# Minibinder variants against a DUF4145 domain-containing protein

The target was a DUF4145 domain-containing protein.

Target sequence: MAYKSADEILKPDSRFDNLCVPEGEGLRFMTIADHHQMIEEVALAGAAPAEVRDAYDRARNAKLYAFFDYDLFVVGEVQAFGAFELALKHRLNGHGLQQKGTLRNLVDRARKAGVFPKLVPGASILDDQVEVIILLRNALAHGNSEIHPPGMALRTLELCAWGIDTVFPLQIAADGA

Starting binder sequence: MSYDKDLGMPIEDVKEVLDFVEELAKEKGKKKSELTFDEVYNAYGGKSFLFIWLYIALKVKGKV

A model of the two together, with the target as the first chain:
């Protein structure tokens, strides 16, 4: 991927030229509208505060503009993991306090506080979606020159959305009258 | 580029993961279903986001 000239900024990335979506029993070429719709569908559904929601939407916007620069998919993943970490900081610190700590430390504290279930002794870490988030974020942080395809990028975003919604679930009042 | 319809991932990347897991199981004298994540992660070297992501996705779908 090269630094873009001014006349290339608004050109779709050529790596989208051959991407397809299902249509009936066949395939058709993906459009920017399809790309937008897929990303729109991974909105936060919980009660996260505005700062966390804005951080997550920066990840979604990075993936929207990946239509013009395919390497922005990985940038969006970095931002999405950052938004999950920010969600933990907001949940654990309350108002006015900056919580420090690694993602591992924040998750461990969240489990102690009852935000996530405790780990089941002897179970595979793949059975716990929060542990999967940490694993993937750490893999990304070790340095990465891999191309991140749209499908993987989208499902990684979904995982982070799930994590943020779990940190800030909707409180549904049981007004069963 | 050809994509796996179930995963939305390049076929070559999916094949690389499947082939690696198959070879590892053979080397360990186990079925693929008997490999632990730690065994696979450590054998692969633990650095590839793409590999880890694909392995998890394939495990969920029962393909490894």
């Amino acid at each position: 991927m090269a630094y873009k000239s001014a006349d290339e900024i608004l050109k779709p990335d050529s790596r989208f030229d051959n991407l397809c979506v299902p249509e009936g029993e066949g395939l058709r070429f993906m459009t920017i509208a399809d790309h937008h719709q897929m990303i729109e569908e991974v909105a936060l559904a919980g009660a996260a505060p505005a700062e966390v929601r804005d951080a997550y939407d920066r990840a979604r916007n990075a993936k929207l503009y990946a239509f013009f620069d395919y390497d922005l998919f990985v940038v969006g993943e970095v931002q999405a993991f950052g938004a999950f970490e920010l969600a933990l900081k907001h949940r654990l610190n309350g108002h006015g306090l900056q919580q420090k700590g690694t993602l591992r430390n924040l998750v461990d504290r969240a489990r102690k506080a009852g935000v996530f279930p405790k780990l089941v002794p002897g179970a595979s870490i793949l059975d716990d979606q929060v542990e999967v988030i940490i694993l993937l974020r750490n893999a990304l942080a070790h340095g990465n020159s891999e191309i991140h395809p749209p499908g993987m990028a989208l499902r990684t975003l979904e995982l982070c959305a799930w994590g943020i919604d779990t940190v800030f679930p909707l409180q549904i009042a049981a007004d069963g009258a | 580029m050809s994509y796996d319809k179930d995963l939305g991932m390049p076929i070559e990347d999916v094949k690389e993961v499947l082939d690696f897991v198959e070879e590892l199981a053979k080397e360990k004298g186990k079925k693929k279903s008997e490999l632990t994540f730690d065994e696979v992660y450590n054998a692969y070297g633990g650095k590839s986001f793409l590999f880890i992501w694909l392995y998890i996705a394939l495990k969920v779908k029962g393909k490894v």

All structures and binding outcomes described here were predicted by computation, not measured.

## Step 1: L7Y and F49Y

Two binder residues became tyrosine. Leu7, in a loop, had only grazed target Arg155. Phe49, in helix 3, had packed against target Glu77, Phe81, Leu136, Ala139, Leu140, His148 and Met152, with its backbone hydrogen-bonded to Glu146.

On the matter of L7Y with F49Y, predicted binding suffered, and the starting sequence remained the working design. The variant could not be placed reliably on the target. A hydroxyl at position 49 may have been hard to bury in that largely nonpolar pocket, but neither substitution was tested alone.

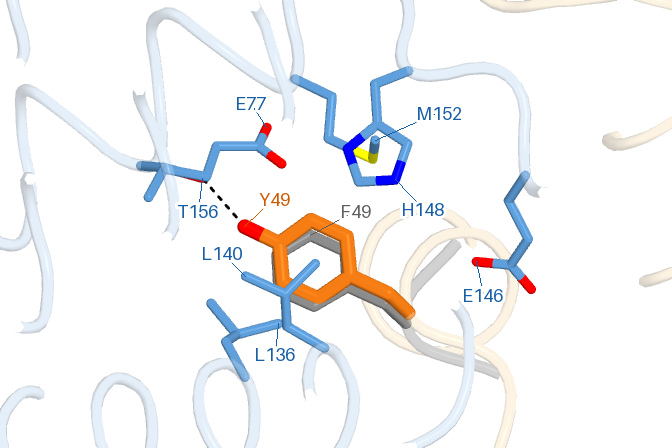
F49Y, with the old side chain in gray, the new one in orange, and target Glu77, Leu136, Leu140, Glu146, His148, Met152 and Thr156 in blue. These views use one predicted model apiece and draw its polar contacts as dashes; the text follows the consensus of the predictions, so the two can differ.

## Step 2: F49D

Binder Phe49, whose ring lay against target Phe81, Leu136 and Leu140, was changed to aspartate.

With F49D applied, binding to the target was presumably reduced, and the substitution was dropped. No dependable bound model emerged. A carboxylate is costly to strip of water, and this one may also have been repelled by target Glu77 and Glu146.

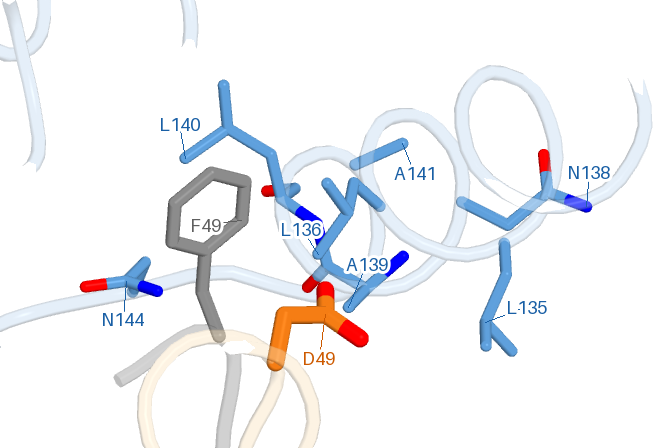
F49D laid onto the earlier design's pose, with target Leu135, Leu136, Asn138, Ala139, Leu140, Ala141 and Asn144.

## Step 3: M9A

Met9, a binder loop residue resting on target Pro149 and Met152, was shortened to alanine.

What happened to predicted binding with M9A was that it went down, so the working design kept methionine. The variant's position on the target was uncertain. Alanine cannot reach as far as methionine, and in this background the shorter side chain probably gave up nonpolar contact without any compensation.

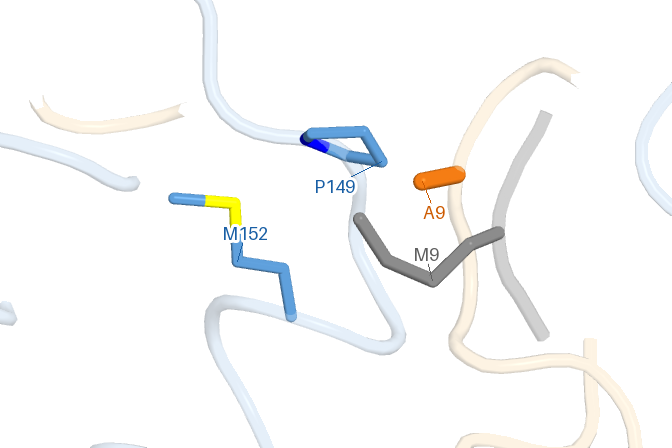
M9A beside target Pro149 and Met152.

## Step 4: F51H

Histidine replaced Phe51, which sat in binder helix 3 and only brushed target Glu146.

Curator note — with F51H in place, the binder was predicted to bind the target worse, and the change was set aside. Its new contacts could not be established, and the marginal old one did not explain the loss. The phenyl ring may have mattered more to the binder's own fold.

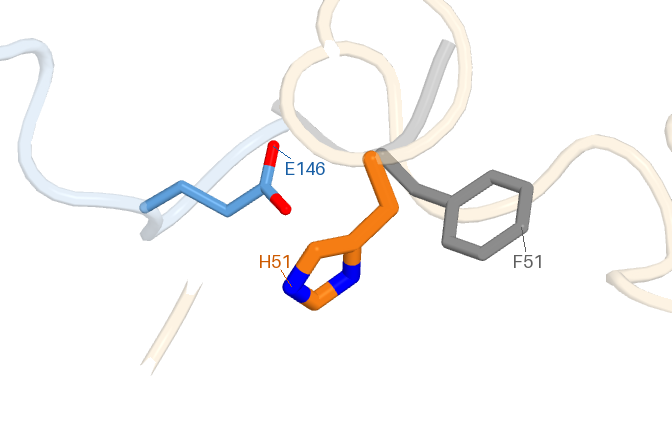
F51H superimposed on the earlier design's pose, near target Glu146.

## Step 5: F49S

Serine was substituted for binder Phe49, removing the ring from the pocket around target Leu136, Leu140 and Met152.

There was reason to expect that F49S made binding to the target weaker, and it was not kept. The modelling gave no trustworthy arrangement of the two chains. Serine is polar and a relatively poor helix former, either of which could have counted against it here.

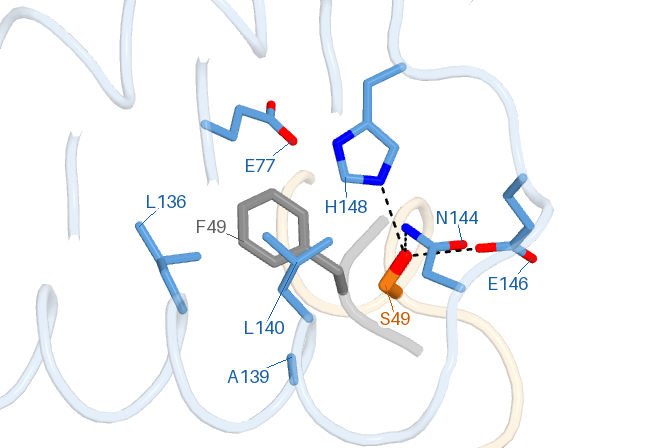
F49S among target Glu77, Leu136, Ala139, Leu140, Asn144, Glu146 and His148.

## Step 6: F37H

Phe37, in binder helix 2, had covered target Ile125, Leu126 and Leu135. It was changed to histidine.

F37H, within the binding region of the binder, was predicted to disfavor binding to the target, so Phe37 stayed. No clear binding mode was found. This part of the target is aliphatic, and its side chains offer an imidazole no hydrogen-bond partner, which probably made the more hydrophobic phenyl ring a better match.

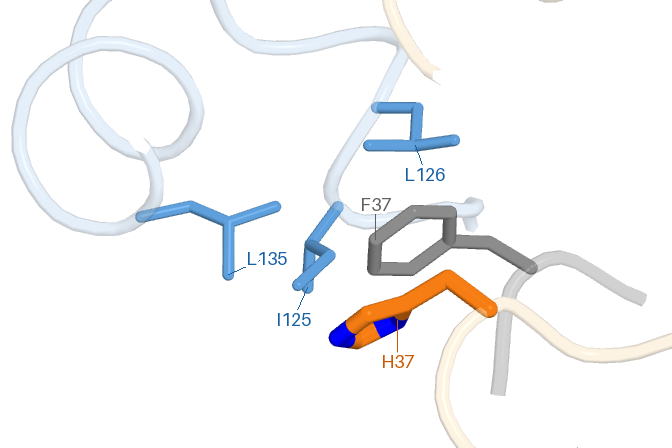
F37H facing target Ile125, Leu126 and Leu135.

## Step 7: F49V

Valine took the place of binder Phe49, which had reached target Glu77 and Phe81 as well as Leu136 and Leu140.

On the matter of F49V, modelled binding suffered, and the working design was unchanged. The complex was too uncertain for its contacts to be read. Nonpolar character alone was apparently not enough; valine branches close to the backbone, which may have sat awkwardly at the start of helix 3.

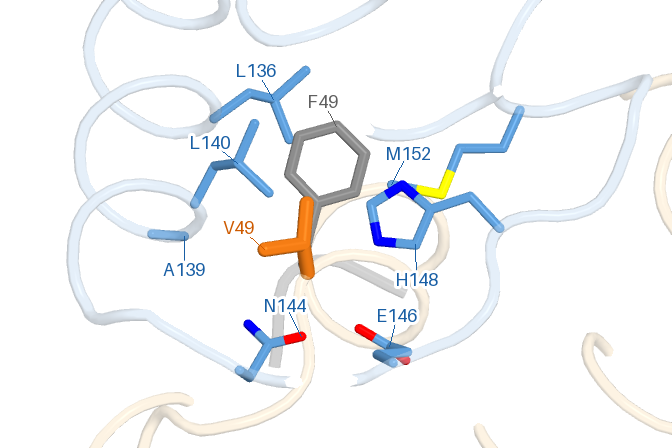
F49V with target Leu136, Ala139, Leu140, Asn144, Glu146, His148 and Met152.

## Step 8: G45S and I56F

Binder Gly45, a loop residue with no lasting target contact, became serine. Ile56, which lay against target Leu126 from helix 3, became phenylalanine.

With G45S and I56F applied, computed binding to the target was reduced, and neither was carried forward. The variant had no well-defined placement. Serine may have restricted the loop, or the larger ring may have crowded the surface near target Leu126, but the two effects could not be separated.

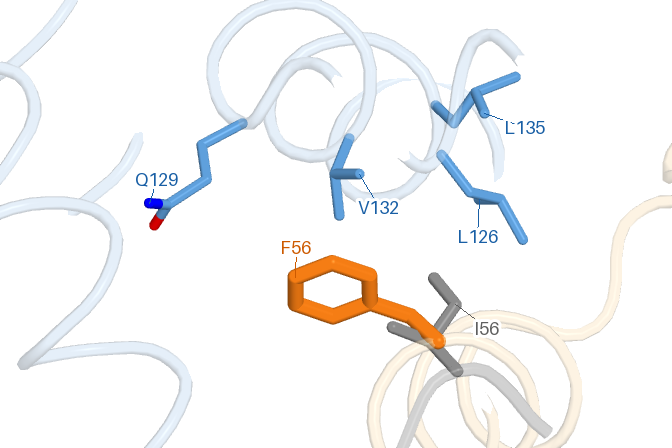
I56F near target Leu126, Gln129, Val132 and Leu135.

## Step 9: W53Y

Trp53, in binder helix 3, was changed to tyrosine. It had packed against target Leu136, Met152 and Arg155 and formed a hydrogen bond to Thr156.

What happened to predicted binding with W53Y was that it went up, and this variant became the working design. Tyr53 kept the contacts with target Met152 and Arg155 but not those with Leu136 and Thr156. Elsewhere, binder Ile56 gained packing against target Val132, while binder Ile52 lost it with target Leu135. The smaller aromatic ring may have let the helix settle more comfortably, although the contacts alone did not account for the gain.

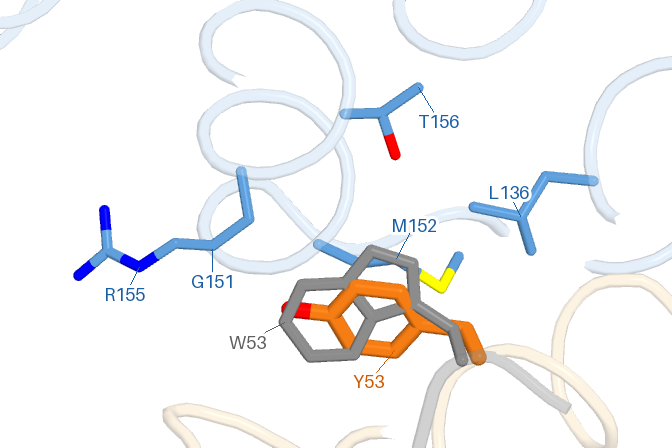
W53Y alongside target Leu136, Gly151, Met152, Arg155 and Thr156.

## Step 10: F49I and Y53T

Two aromatic residues in binder helix 3 were replaced. Phe49, in the pocket by target Leu136 and Leu140, became isoleucine, and Tyr53, lying on target Met152 and Arg155, became threonine.

Curator note — with F49I and Y53T in place, the binder was expected to bind the target far worse, and both were discarded. No credible complex was obtained. Two beta-branched residues a turn apart could have weakened the helix while also removing its aromatic packing. The share due to each was unknown.

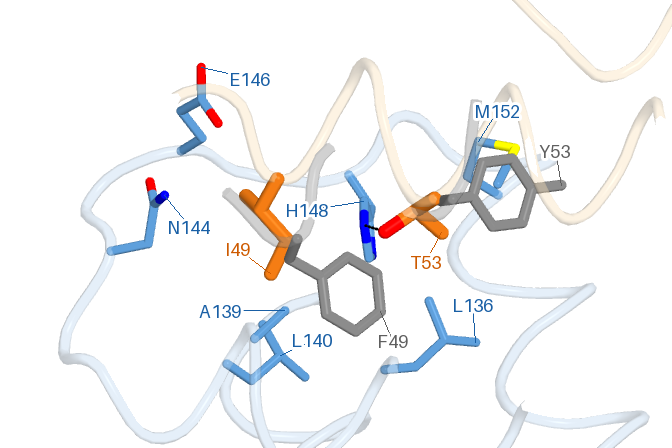
F49I and Y53T with target Leu136, Ala139, Leu140, Asn144, Glu146, His148 and Met152.

## Step 11: K47A and F49W

Binder Lys47, a loop residue in light contact with target Ala139 and His142, became alanine. Binder Phe49, surrounded by target residues including Leu136, Leu140 and His148, was enlarged to tryptophan.

There was reason to expect that the pair made binding to the target much weaker, and the working design stayed as it was. The bound geometry was unresolved. The indole may have been too bulky for the pocket, though losing the lysine could also have contributed.

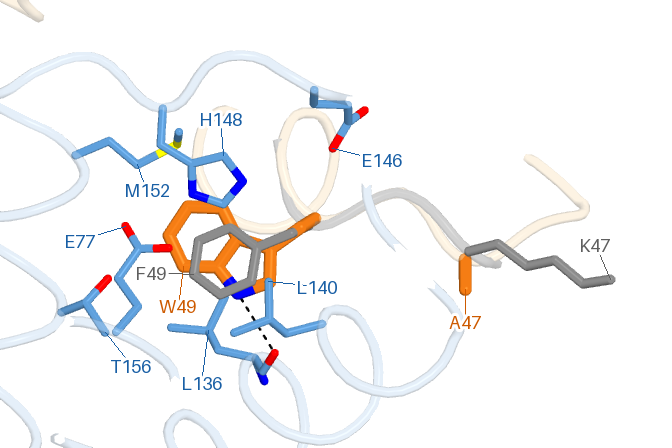
F49W and K47A with target Glu77, Leu136, Leu140, Glu146, His148, Met152 and Thr156.

## Step 12: V60K

Val60, toward the end of binder helix 3, had made no consistent contact with the target. It was changed to lysine.

V60K was predicted to favor binding to the target, and it joined W53Y in the working design. Lys60 had no stable partner either, but a hydrogen bond appeared elsewhere, between binder Tyr3 and target Tyr70. Any benefit was probably indirect, since lysine generally suits a solvent-exposed helical position better than valine does.

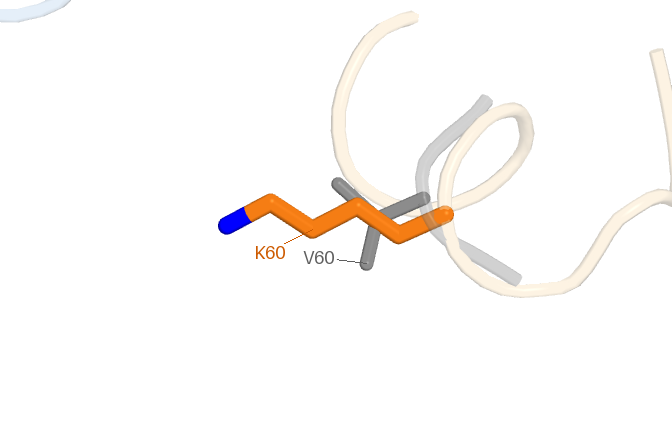
V60K, with no target residue near enough to be drawn.

## Step 13: M9A and F49A

Binder Met9 and Phe49 both became alanine. Met9 had rested on target Pro149 and Met152. In the current working design, Phe49 had contacted target Glu77, Phe81, Leu136, Leu140, His148, Met152 and Thr156, with its backbone bonded to Glu146.

On the matter of M9A with F49A, predicted binding improved, and both entered the working design. Ala9 still touched target Pro149, while Ala49 sat against target Ala139 and kept the backbone hydrogen bond to Glu146. The binder's N-terminus also gained contacts: Met1 packed against target Arg15 and made a backbone hydrogen bond to target Asn18, and Tyr3 bonded to the backbone of target Arg15.

Trimming both side chains may have let the binder sit differently, trading pocket filling for N-terminal contact. M9A alone had been unfavorable in step 3, so its effect seemed to depend on F49A or on the substitutions already adopted, or else it was simply outweighed. F49A was never tested alone, and neither alanine could take the credit.

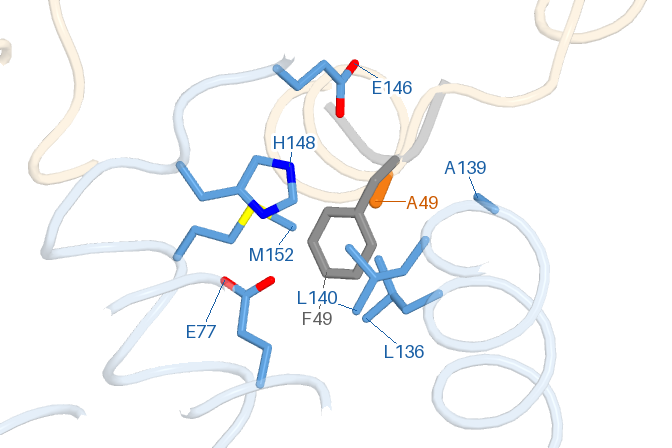
F49A among target Glu77, Leu136, Ala139, Leu140, Glu146, His148 and Met152.

## Step 14: K59R

Lys59, in binder helix 3 and just within reach of target Leu126, became arginine.

With K59R applied, binding to the target was presumably maintained at about the same level, and the working design kept lysine. Arg59 made the same glancing contact. Exchanging one long, positive side chain for another at the rim of the interface probably changed little for the target.

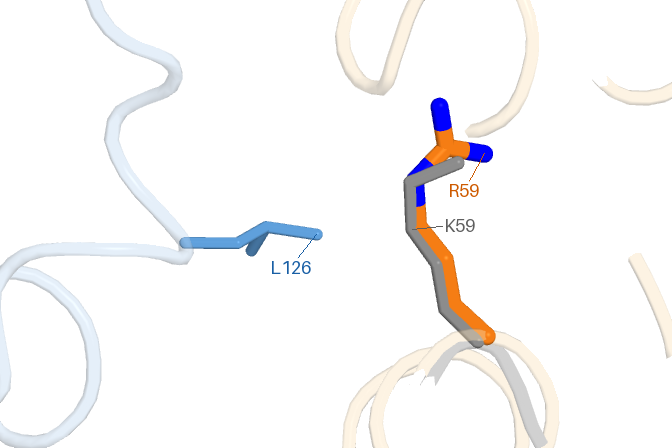
K59R next to target Leu126.

## Step 15: A9Y

Binder Ala9, in the loop lying against target Pro149, was enlarged to tyrosine.

What happened to computed binding with A9Y was that it went down sharply, so alanine was retained. Tyr9 still packed against target Pro149, and binder Tyr53 gained contact with target Leu136 and hydrogen bonding to Thr156. However, binder Met1 and Tyr3 lost their interactions with the target's Arg15 and Asn18 region. The bulky ring may have shifted the binder and pulled its N-terminus away, a loss that the gains at Tyr53 apparently did not repay.

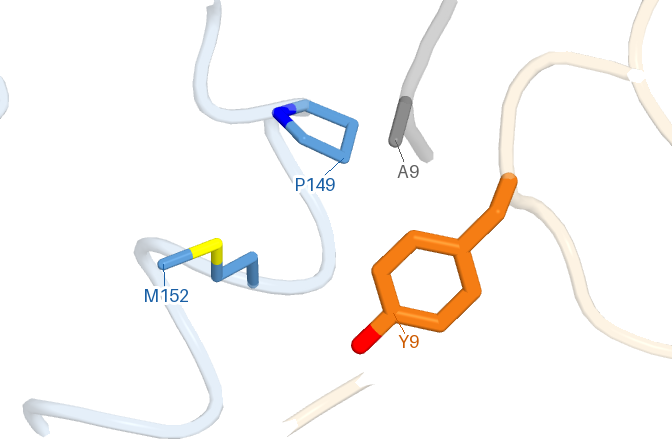
A9Y beside target Pro149 and Met152.

## Step 16: K5E

Lys5, a binder loop residue that skimmed target Leu27, was changed to glutamate, reversing its charge.

Curator note — with K5E in place, the binder was predicted to bind the target about the same, and the change was not adopted. Glu5 packed more fully against target Leu27. Because leucine is uncharged, the sign of the charge here probably mattered little.

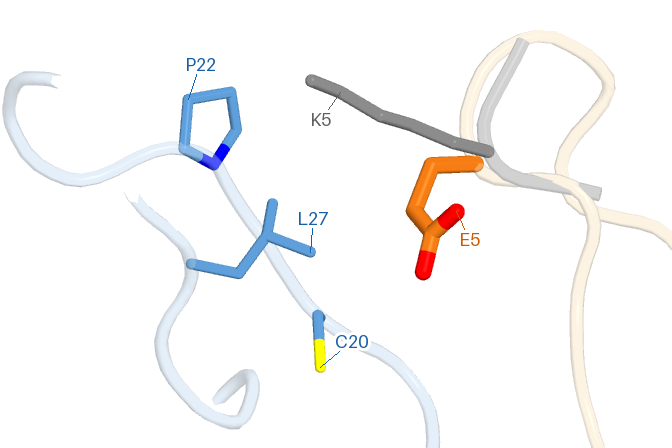
K5E near target Cys20, Pro22 and Leu27.

## Step 17: L50H and Y53E

In binder helix 3, Leu50 became histidine and Tyr53 became glutamate. Leu50 had packed against target Pro149, with its backbone hydrogen-bonded to Glu146. Tyr53 had lain across target Gly151, Met152 and Arg155.

There was reason to expect that L50H with Y53E made binding to the target far weaker, and neither was kept. The variant could not be positioned with any certainty. Polar side chains were probably a poor cover for target Pro149 and Met152, even with target Arg155 available as a partner for glutamate. Either substitution might have dominated.

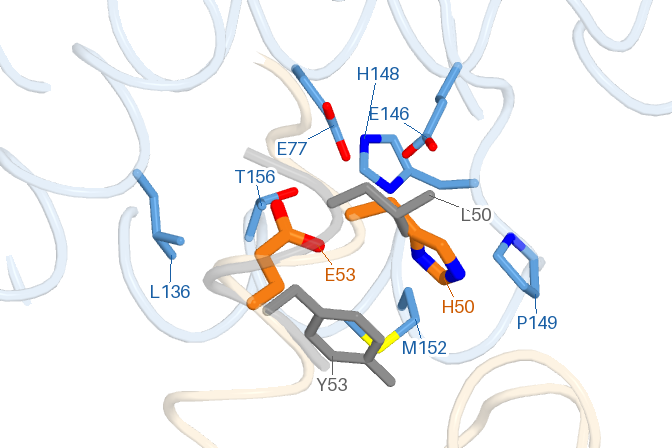
L50H and Y53E with target Glu77, Leu136, Glu146, His148, Pro149, Met152 and Thr156.

## The final design and what the predictions favored

The best design overall was that of step 13, carrying M9A, F49A, W53Y and V60K. Its predicted binding was far better than that of the start, and its interface was modelled with confidence.

Final binder sequence: MSYDKDLGAPIEDVKEVLDFVEELAKEKGKKKSELTFDEVYNAYGGKSALFIYLYIALKKKGKV

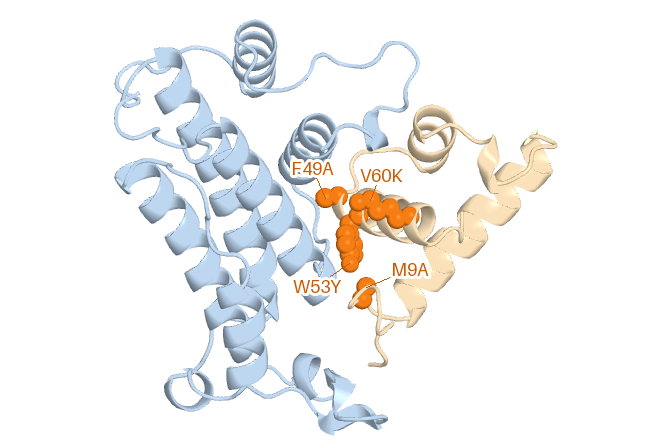
The whole final complex, with the target in pale blue, the binder in pale orange and the side chains that differ from the start as orange spheres.

The predictions favored hydrophobic cover for the patch formed by target Ile125, Leu126, Val132, Leu135 and Leu136, supplied by binder Phe37, Ile52, Tyr55 and Ile56. Target Glu146 served as a polar anchor, bonded to binder Ser48 and the backbone of Ala49 and Leu50, while binder Lys47 met target His142 and Asn144. Along target Pro149 to Arg155, the best design used Gly8, Ala9, Pro10, Leu50 and an aromatic ring at position 53, where tyrosine was preferred to tryptophan.

Filling the pocket at binder position 49 was not essential. Alanines at 9 and 49 fared best as a pair, accompanied by contacts from binder Met1 and Tyr3 to the target's Arg15 and Asn18 region. Lysine was favored over valine at binder position 60, despite ending up near the like charge of target Arg155, and positions 5 and 59 tolerated the changes tried.

The predictions argued against histidine at binder positions 37 and 51, aspartate, serine or valine at 49, tyrosine at 9, and shortening Met9 alone in the starting design. They also disfavored the double substitutions that enlarged the ring at 49 or 56 or put a non-aromatic polar residue at 53.